An arginine in one of the target's helices lay at the centre of this site, surrounded by loops from both chains of an antibody Fv. The target was a bacterial protein containing an extradiol ring-cleavage dioxygenase LigAB LigA subunit domain. All structures and binding outcomes here were computed, not measured.

Target sequence: MTDIDKALLDPTSVFKTPEDVLKAHDLTREQKIEILRRWEYDARELQVADDESMTGGSNNLLQRVLESLSALGYVPDPDKEPPTMQG

Starting antibody: VH: EVQLVESGGGLVQPGRSLRLSCTASGFTFTNSWMSWVRQAPGKGLEWVAEISSFGSITHTEYAESVKGRFTISRDDSKSIVYLQMNSLRTEDTALYYCTRILLVTLGGSGLYYFYMDVWGKGTTVTVSS VL: DIQMTQSPSSVSASVGDRVTITCRASQSLGSSLNWYQQKPGKAPKLLIYAASRLHSGVPSRFSGSGSGTDFTLTISSLQPEDFASYFCQQLDYIPVTFGGGTKVEME

In silico complex, binder last:
């Protein structure tokens, strides 16, 4: 059984990968989107930190989160993406 | 025009298999969220399966009554959704619709609404001895 | 599974009548409730999404209301083309479920 409150607070404490959120049969579609949107926010924070340190290593996570959101029909809000991110 | 056209229905005996196709046109099929819904004669609507994909990710869901027997799949190069129906039973007799699911967000505040905006005309599957 | 109970199962009405159809969900849906129209021999068509929002091209005589578990579809002045079956649907929970339908037929 998925701990929805824990997943919304920290998705990585509940799910190993973004794709695992899609496979969680006990979640509603809205809950999956909200968890992945929180994960998107966290992944963007990590991506900004990596870009500032000039180390590559976390860009695959953000892409996987965005692909998982797209599989639920979600189109990311352009106003919430950092301007320097590749689309 | 956005269109969905189903095909592959027919009369089959119980225990046999049948594959339905849904050909899509008039929209970008990649990343689409597609579903099969069936309607037994004189009865209501029953969701059967759905498929969505983006990049390397493919996600499917099935009604419990068909899980393990039916497989939904897609061929993005042909803009086709398939429903492979194995171990058919008489209760699978129905008109099978292909439909597209859309997500709409209102106000940008995390309000998400889903609906089936386009339906095909359906293809009839009859499972009878 | 979310059970969707529609009432009435059928109604006989005349052109010009006000028709009200109800849908009750076994769990709260918030406003995530859709209405579809299905004419004999045809595929369903979306009328209303998010409980009260008209889909593009749907006449304003159709309206939806409600939230939580109780929802209503109203046709304010029935037209000849409105004789059809009407289905509510929730699509947020898996499995997706539909109401049993309401057939609106000519008196």
């Amino acid at each position: 059984m998925t701990d929805i409150d824990k997943a919304l607070l920290d998705p990585t404490s509940v799910f190993k990968t973004p794709e695992d959120v899609l496979k969680a049969h006990d979640l509603t579609r809205e809950q999956k989107i909200e968890i992945l949107r929180r994960w998107e926010y966290d992944a963007r924070e990590l991506q900004v930190a990596d870009d500032e340190s000039m180390t590559g290593g976390s860009n695959n996570l953000l892409q996987r989160v965005l692909e998982s959101l797209s599989a639920l029909g979600y189109v990311p809000d352009p106003d919430k993406e950092p301007p320097t991110m590749q689309g | 025009e956005v269109q969905l056209v189903e095909s592959g229905g027919g009369l089959v005996q119980p225990g046999r298999s049948l594959r339905l196709s849904c050909t899509a046109s008039g929209f970008t099929f990649t990343n689409s969220w597609m579903s099969w819904v069936r309607q037994a004669p004189g009865k209501g609507l029953e969701w059967v399966a759905e498929i969505s994909s983006f990049g390397s990710i493919t996600h499917t869901e099935y009604a419990e009554s068909v899980k393990g027997r039916f497989t939904i799949s897609r061929d993005d190069s042909k803009s086709i959704v398939y429903l492979q129906m194995n171990s058919l039973r008489t209760e699978d007799t129905a008109l099978y619709y292909c439909t597209r699911i859309l997500l709409v967000t209102l106000g940008g505040s995390g309000l998400y609404y889903f609906y089936m905006d386009v339906w095909g005309k359906g293809t009839t599957v009859t499972v009878s001895s | 599974d979310i059970q969707m109970t529609q009432s009435p199962s059928s109604v006989s009405a005349s052109v010009g009548d006000r028709v009200t159809i109800t849908c009750r969900a076994s769990q709260s849906l918030g406003s995530s409730l859709n209405w579809y129209q299905q004419k004999p021999g045809k595929a369903p068509k979306l009328l209303i999404y998010a409980a009260s929002r008209l889909h593009s091209g749907v006449p304003s005589r159709f309206s939806g209301s409600g939230s939580g578990t109780d929802f209503t579809l109203t046709i304010s002045s029935l037209q000849p083309e409105d004789f059809a079956s009407y289905f509510c649907q929730q699509l947020d929970y898996i499995p997706v479920t539909f109401g049993g339908g309401t057939k609106v037929e000519m008196e």

H: and L: mark heavy- and light-chain residues, unprefixed residues belong to the target, and numbering runs sequentially along each chain.

In the starting model, that arginine, Arg29, formed a salt bridge with H:Glu50, hydrogen-bonded to the backbones of L:Leu91 and L:Asp92, and rested against H:Trp33, H:Phe114 and L:Ile94. CDR-H2 covered Glu67, Ser70 and Ala71, while CDR-H3 reached across Glu30, Ile33 and Glu34. This design was the first incumbent, the best so far, on which mutants were built.

The predicted effect of H:Glu50Asp + H:Ser52Leu + H:Tyr112Met on binding was severely detrimental. No reliable complex emerged, so only the old contacts could be read. Aspartate shortened the acid that reached Arg29, and leucine removed the hydroxyl bonded to the Ala71 backbone. Methionine could not reproduce the tyrosine's hydrogen bonds to Glu34 and Arg37. Any of these could have been responsible.

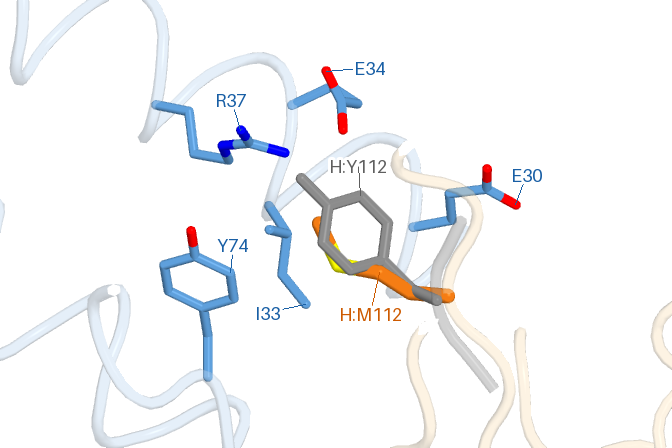
H:Tyr112Met beside Glu30, Ile33, Glu34, Arg37 and Tyr74, with the old side chain gray, the new one orange and target residues blue. Each close-up shows one of several predicted models, with close polar atoms joined by dashes; the discussion ignores those that don't recur across predictions.

The H:Phe54Leu + H:Thr105Ser + H:Tyr112Pro mutations greatly compromised predicted affinity, leaving the antibody's placement uncertain. H:Phe54 had lain against Glu67 and Ser70, whereas H:Thr105 had no stable partner. Proline removed the ring that covered Glu30, Ile33, Glu34 and Tyr74, and may also have distorted CDR-H3.

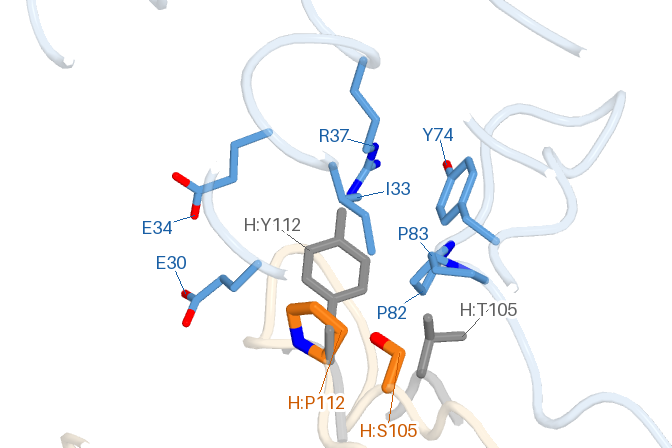
H:Tyr112Pro and H:Thr105Ser with Glu30, Ile33, Glu34, Arg37, Tyr74, Pro82 and Pro83.

With H:Glu50Asp + H:Ser52Trp + H:Tyr112Val, the binder was expected to bind far less tightly. Its new contacts could not be established. Plausibly, the shorter acid struggled to reach Arg29, tryptophan crowded Ala71, or valine was too small to span the tyrosine's patch.

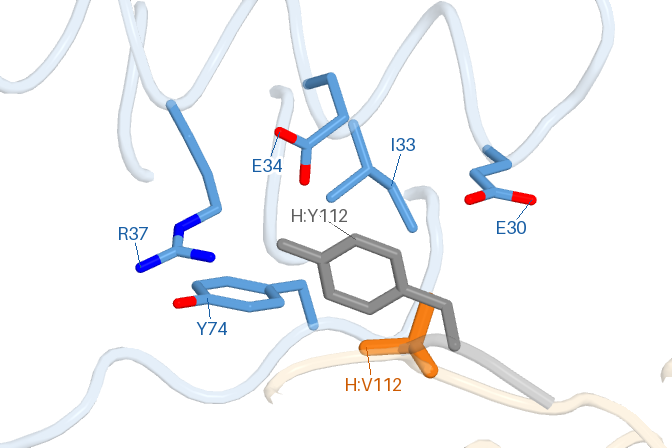
H:Tyr112Val overlaid on the incumbent's pose, near Glu30, Ile33, Glu34, Arg37 and Tyr74.

The H:Phe54Gln mutant was predicted to associate about as readily as the incumbent, which stayed in place. Glutamine preserved the packing against Glu67 and Ser70 and added a hydrogen bond to Ser70. This spot apparently did not require an aromatic ring, and the new bond brought no evident net gain.

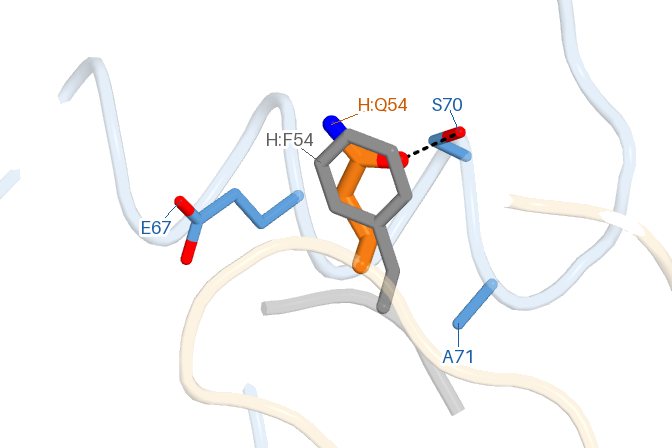
H:Phe54Gln beside Glu67, Ser70 and Ala71.

When H:Ser56Gly + H:His59Phe + H:Gly110Val was assessed, the modelled binder performed like the incumbent and was not kept. Phenylalanine leaned on Ala71 where histidine had met Leu22. Glycine gave up a faint contact with Glu67, which H:Ile57 also stopped packing against, and H:Val110 only grazed Glu30 and Glu34, as its predecessor had. These contacts seemed open to some rearrangement.

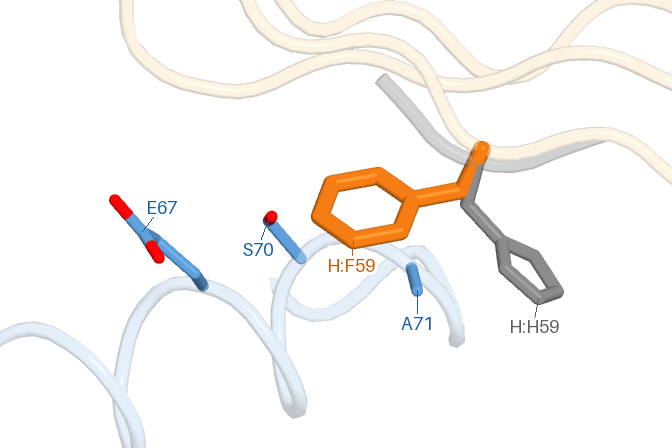
H:His59Phe near Glu67, Ser70 and Ala71, with the old binder overlaid on the new pose.

The computed effect of H:Ser52Asp + H:Phe54His + H:Tyr112Asp on binding was strongly detrimental, and no dependable binding geometry was found. Besides altering the residues that met Glu67, Ser70 and Ala71, the mutant put a carboxylate where tyrosine had faced Glu30 and Glu34. Repulsion may therefore have compounded the loss of packing.

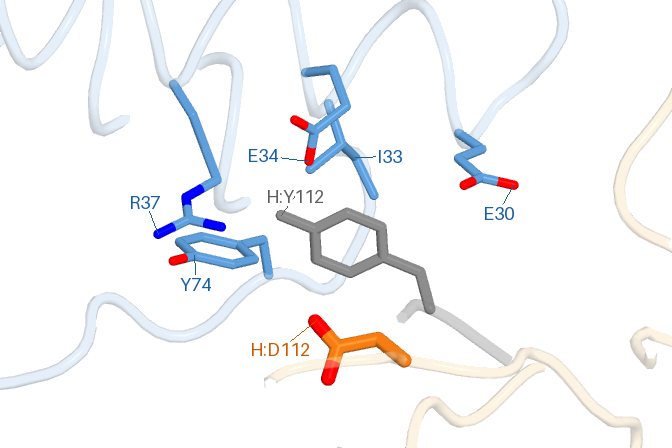
H:Tyr112Asp placed on the incumbent's pose, among Glu30, Ile33, Glu34, Arg37 and Tyr74.

The H:Ser52Arg mutation sharply compromised predicted affinity, and was enough on its own to leave the complex unresolved. Serine had sat against Ala71 and hydrogen-bonded to its backbone, an arrangement that probably left little room. Leucine, tryptophan and aspartate are also larger than serine, so crowding would fit the earlier mutants too.

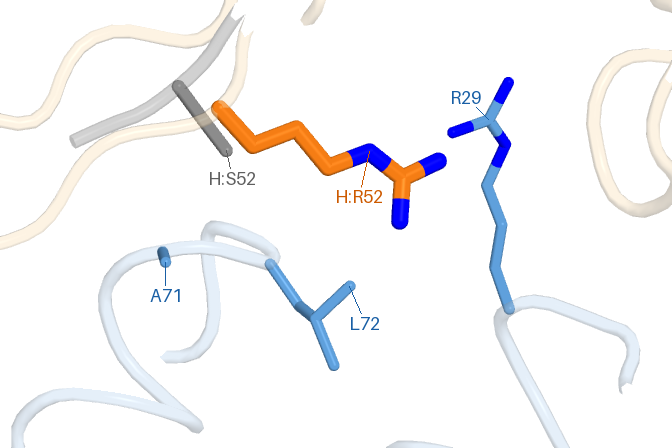
H:Ser52Arg superimposed on the incumbent's pose, beside Arg29, Ala71 and Leu72.

With H:Trp33Arg + H:Thr105Ile + H:Phe114Pro, much weaker binding was expected, and the model offered no trustworthy contacts. Tryptophan had packed against Arg29 and Leu72, and phenylalanine against Arg29 and Ile33. Aromatic rings make good walls around an arginine, so exchanging them for a like charge and a proline may have dismantled its pocket.

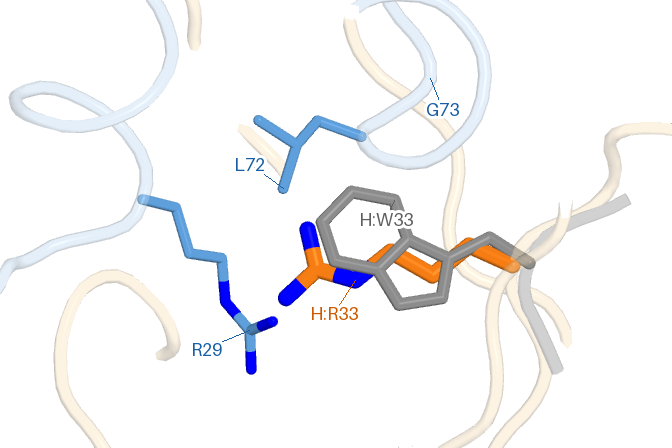
H:Trp33Arg overlaid on the incumbent's pose, near Arg29, Leu72 and Gly73.

The L:Leu91Tyr mutant was predicted to associate far less readily than the incumbent and could not be placed with confidence. Leucine had bonded to Arg29 through its backbone, which tyrosine shares, so that contact alone did not explain the result. Perhaps the larger ring displaced CDR-L3 and moved the backbone out of reach.

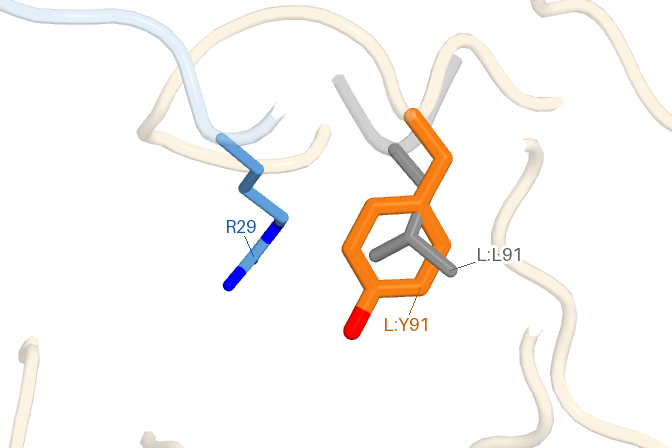
L:Leu91Tyr set on the incumbent's pose, next to Arg29.

On assessment, H:His59Val + L:Asp92Glu + L:Ile94Glu underperformed the incumbent in predicted binding, with no clear bound arrangement. Valine replaced the histidine touching Leu22, L:Glu92 retained a negative charge at a position close to Glu30, and L:Glu94 replaced a hydrophobic neighbour of Arg29. Offering the arginine another acid did not pay in this combination.

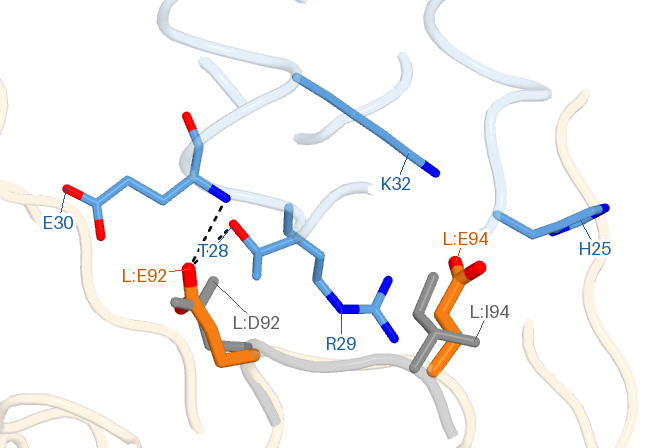
L:Asp92Glu and L:Ile94Glu with His25, Thr28, Arg29, Glu30 and Lys32.

The predicted effect of L:Asp92Gln on binding was strongly favorable, and this mutant became the incumbent. Glutamine kept the packing against Thr28 and the backbone-to-backbone bond with Arg29. Its side chain hydrogen-bonded to the backbone of Arg29 as well as that of Glu30, and no longer held a negative charge beside Glu30. Nearby, H:Glu61 and L:Ile94 gained packing against His25, and L:Tyr93 against Leu27. A neutral amide likely relieved repulsion while preserving hydrogen bonding, letting this edge of the interface settle closer.

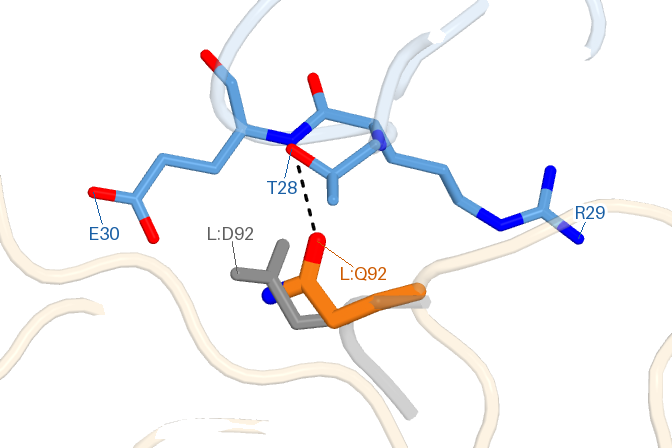
L:Asp92Gln beside Thr28, Arg29 and Glu30.

The H:Phe54Gln + L:Leu91Ile + L:Gln92Asp mutations compromised predicted affinity relative to the new incumbent. H:Gln54 still met Glu67 and Ser70, and L:Ile91 kept the backbone bond to Arg29. Aspartate retained glutamine's hydrogen bonds but restored the like charge near Glu30, and the recently gained packing against His25 and Leu27 disappeared. That made the reversion the likeliest cause, although this mutant did not isolate it.

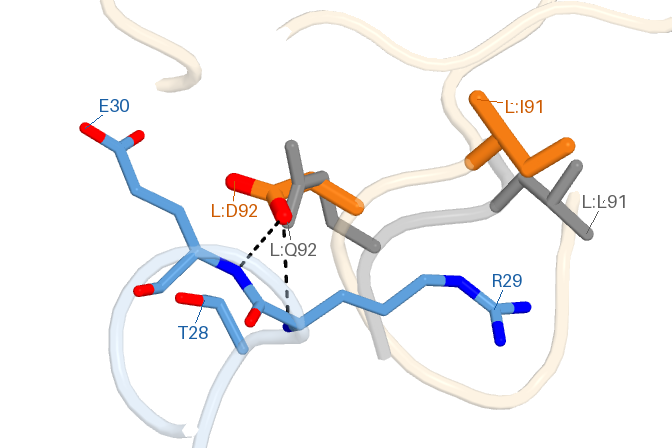
L:Gln92Asp and L:Leu91Ile near Thr28, Arg29 and Glu30.

With H:Trp33Leu + H:Phe54Gln + H:Leu111Arg, the binder was expected to bind more tightly, and all three mutations joined L:Asp92Gln in the incumbent. H:Leu111 had made no lasting contact, whereas arginine lay against Glu30 and formed a salt bridge with it. Its neighbour H:Tyr112 gained a backbone hydrogen bond to Glu30 but lost its bond to Glu34. H:Leu33 merely brushed Arg29, Ala71 and Leu72, where tryptophan had packed against Arg29, Leu72 and Gly73, and H:Gln54 maintained the contacts with Glu67 and Ser70. The new charge pair was a plausible source of the gain, but was never tested alone.

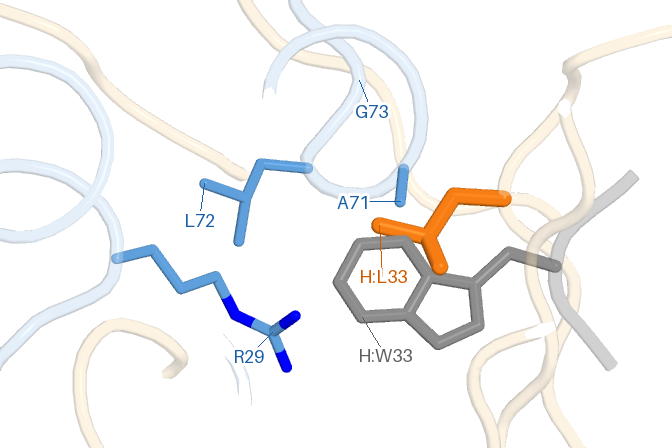
H:Trp33Leu beside Arg29, Ala71, Leu72 and Gly73.

The H:Gln54Leu + H:His59Phe + H:Arg111Lys mutant was predicted to associate much less readily than the incumbent and yielded no convincing complex. The replaced residues had touched Glu67 and Ser70, Leu22, and Glu30, respectively. Lysine kept the positive charge, and H:Phe59 had been tolerated in another combination, so the size of the loss was not readily explained. Leucine may have suited its polar neighbours poorly, or lysine may have lacked arginine's reach and flat bonding group.

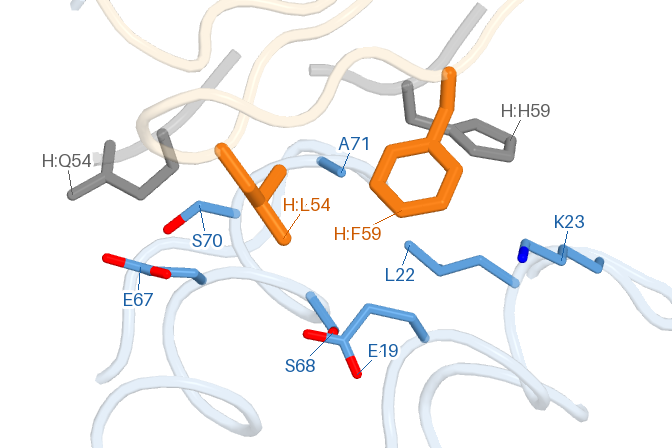
H:Gln54Leu and H:His59Phe with Glu19, Leu22, Lys23, Glu67, Ser68, Ser70 and Ala71.

Assessed alone, L:Gln92Asp underperformed the incumbent in computed binding. The Thr28 packing and the backbone-to-backbone bond survived, but the side chain's hydrogen bonds to the Arg29 and Glu30 backbones vanished, as did the backbone bond from H:Tyr112 to Glu30. No close approach of like charges appeared this time. Aspartate thus seemed to pay either way, staying near Glu30 and facing repulsion or giving up its hydrogen bonds.

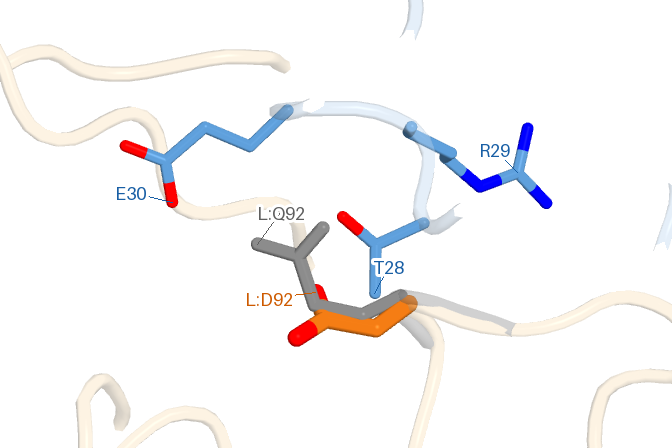
L:Gln92Asp beside Thr28, Arg29 and Glu30.

The best design overall carried H:Trp33Leu + H:Phe54Gln + H:Leu111Arg + L:Asp92Gln. Its predicted binding was far better than that of the starting antibody, though its interface was modelled with only moderate confidence.

Final antibody: VH: EVQLVESGGGLVQPGRSLRLSCTASGFTFTNSLMSWVRQAPGKGLEWVAEISSQGSITHTEYAESVKGRFTISRDDSKSIVYLQMNSLRTEDTALYYCTRILLVTLGGSGRYYFYMDVWGKGTTVTVSS VL: DIQMTQSPSSVSASVGDRVTITCRASQSLGSSLNWYQQKPGKAPKLLIYAASRLHSGVPSRFSGSGSGTDFTLTISSLQPEDFASYFCQQLQYIPVTFGGGTKVEME

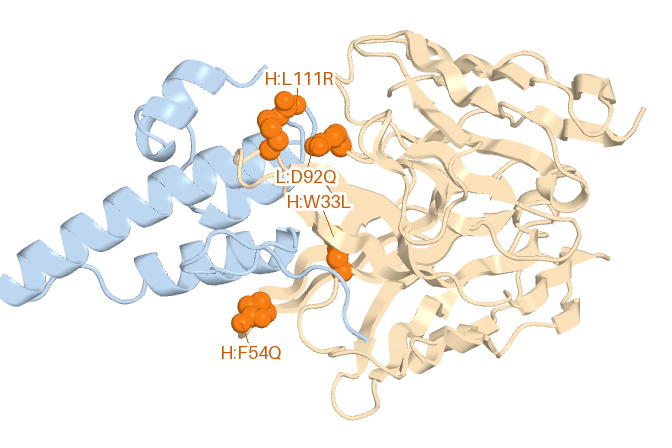
The whole final complex, with the target pale blue, the binder pale orange and side chains that differ from the start as orange spheres.

The predictions favored a binder that enclosed Arg29 while respecting the negative charge of Glu30. Arg29 was held by an acid at H:Glu50, hydrophobic packing from H:Phe114 and L:Ile94, and the CDR-L3 backbone. The best-supported preference was for a neutral, hydrogen-bonding amide at L:Gln92. A positive partner for Glu30 at H:Arg111 and an aromatic ring with a hydroxyl at H:Tyr112 also appeared favored, though their evidence, like that for the side chains around Arg29, came only from combined mutations.

The models accepted phenylalanine or glutamine at H:54, and the best design managed with leucine at H:33. They favored keeping a small hydroxyl side chain at H:Ser52 and an aliphatic one at L:Leu91, and avoiding both extra bulk at those positions and an acid facing Glu30.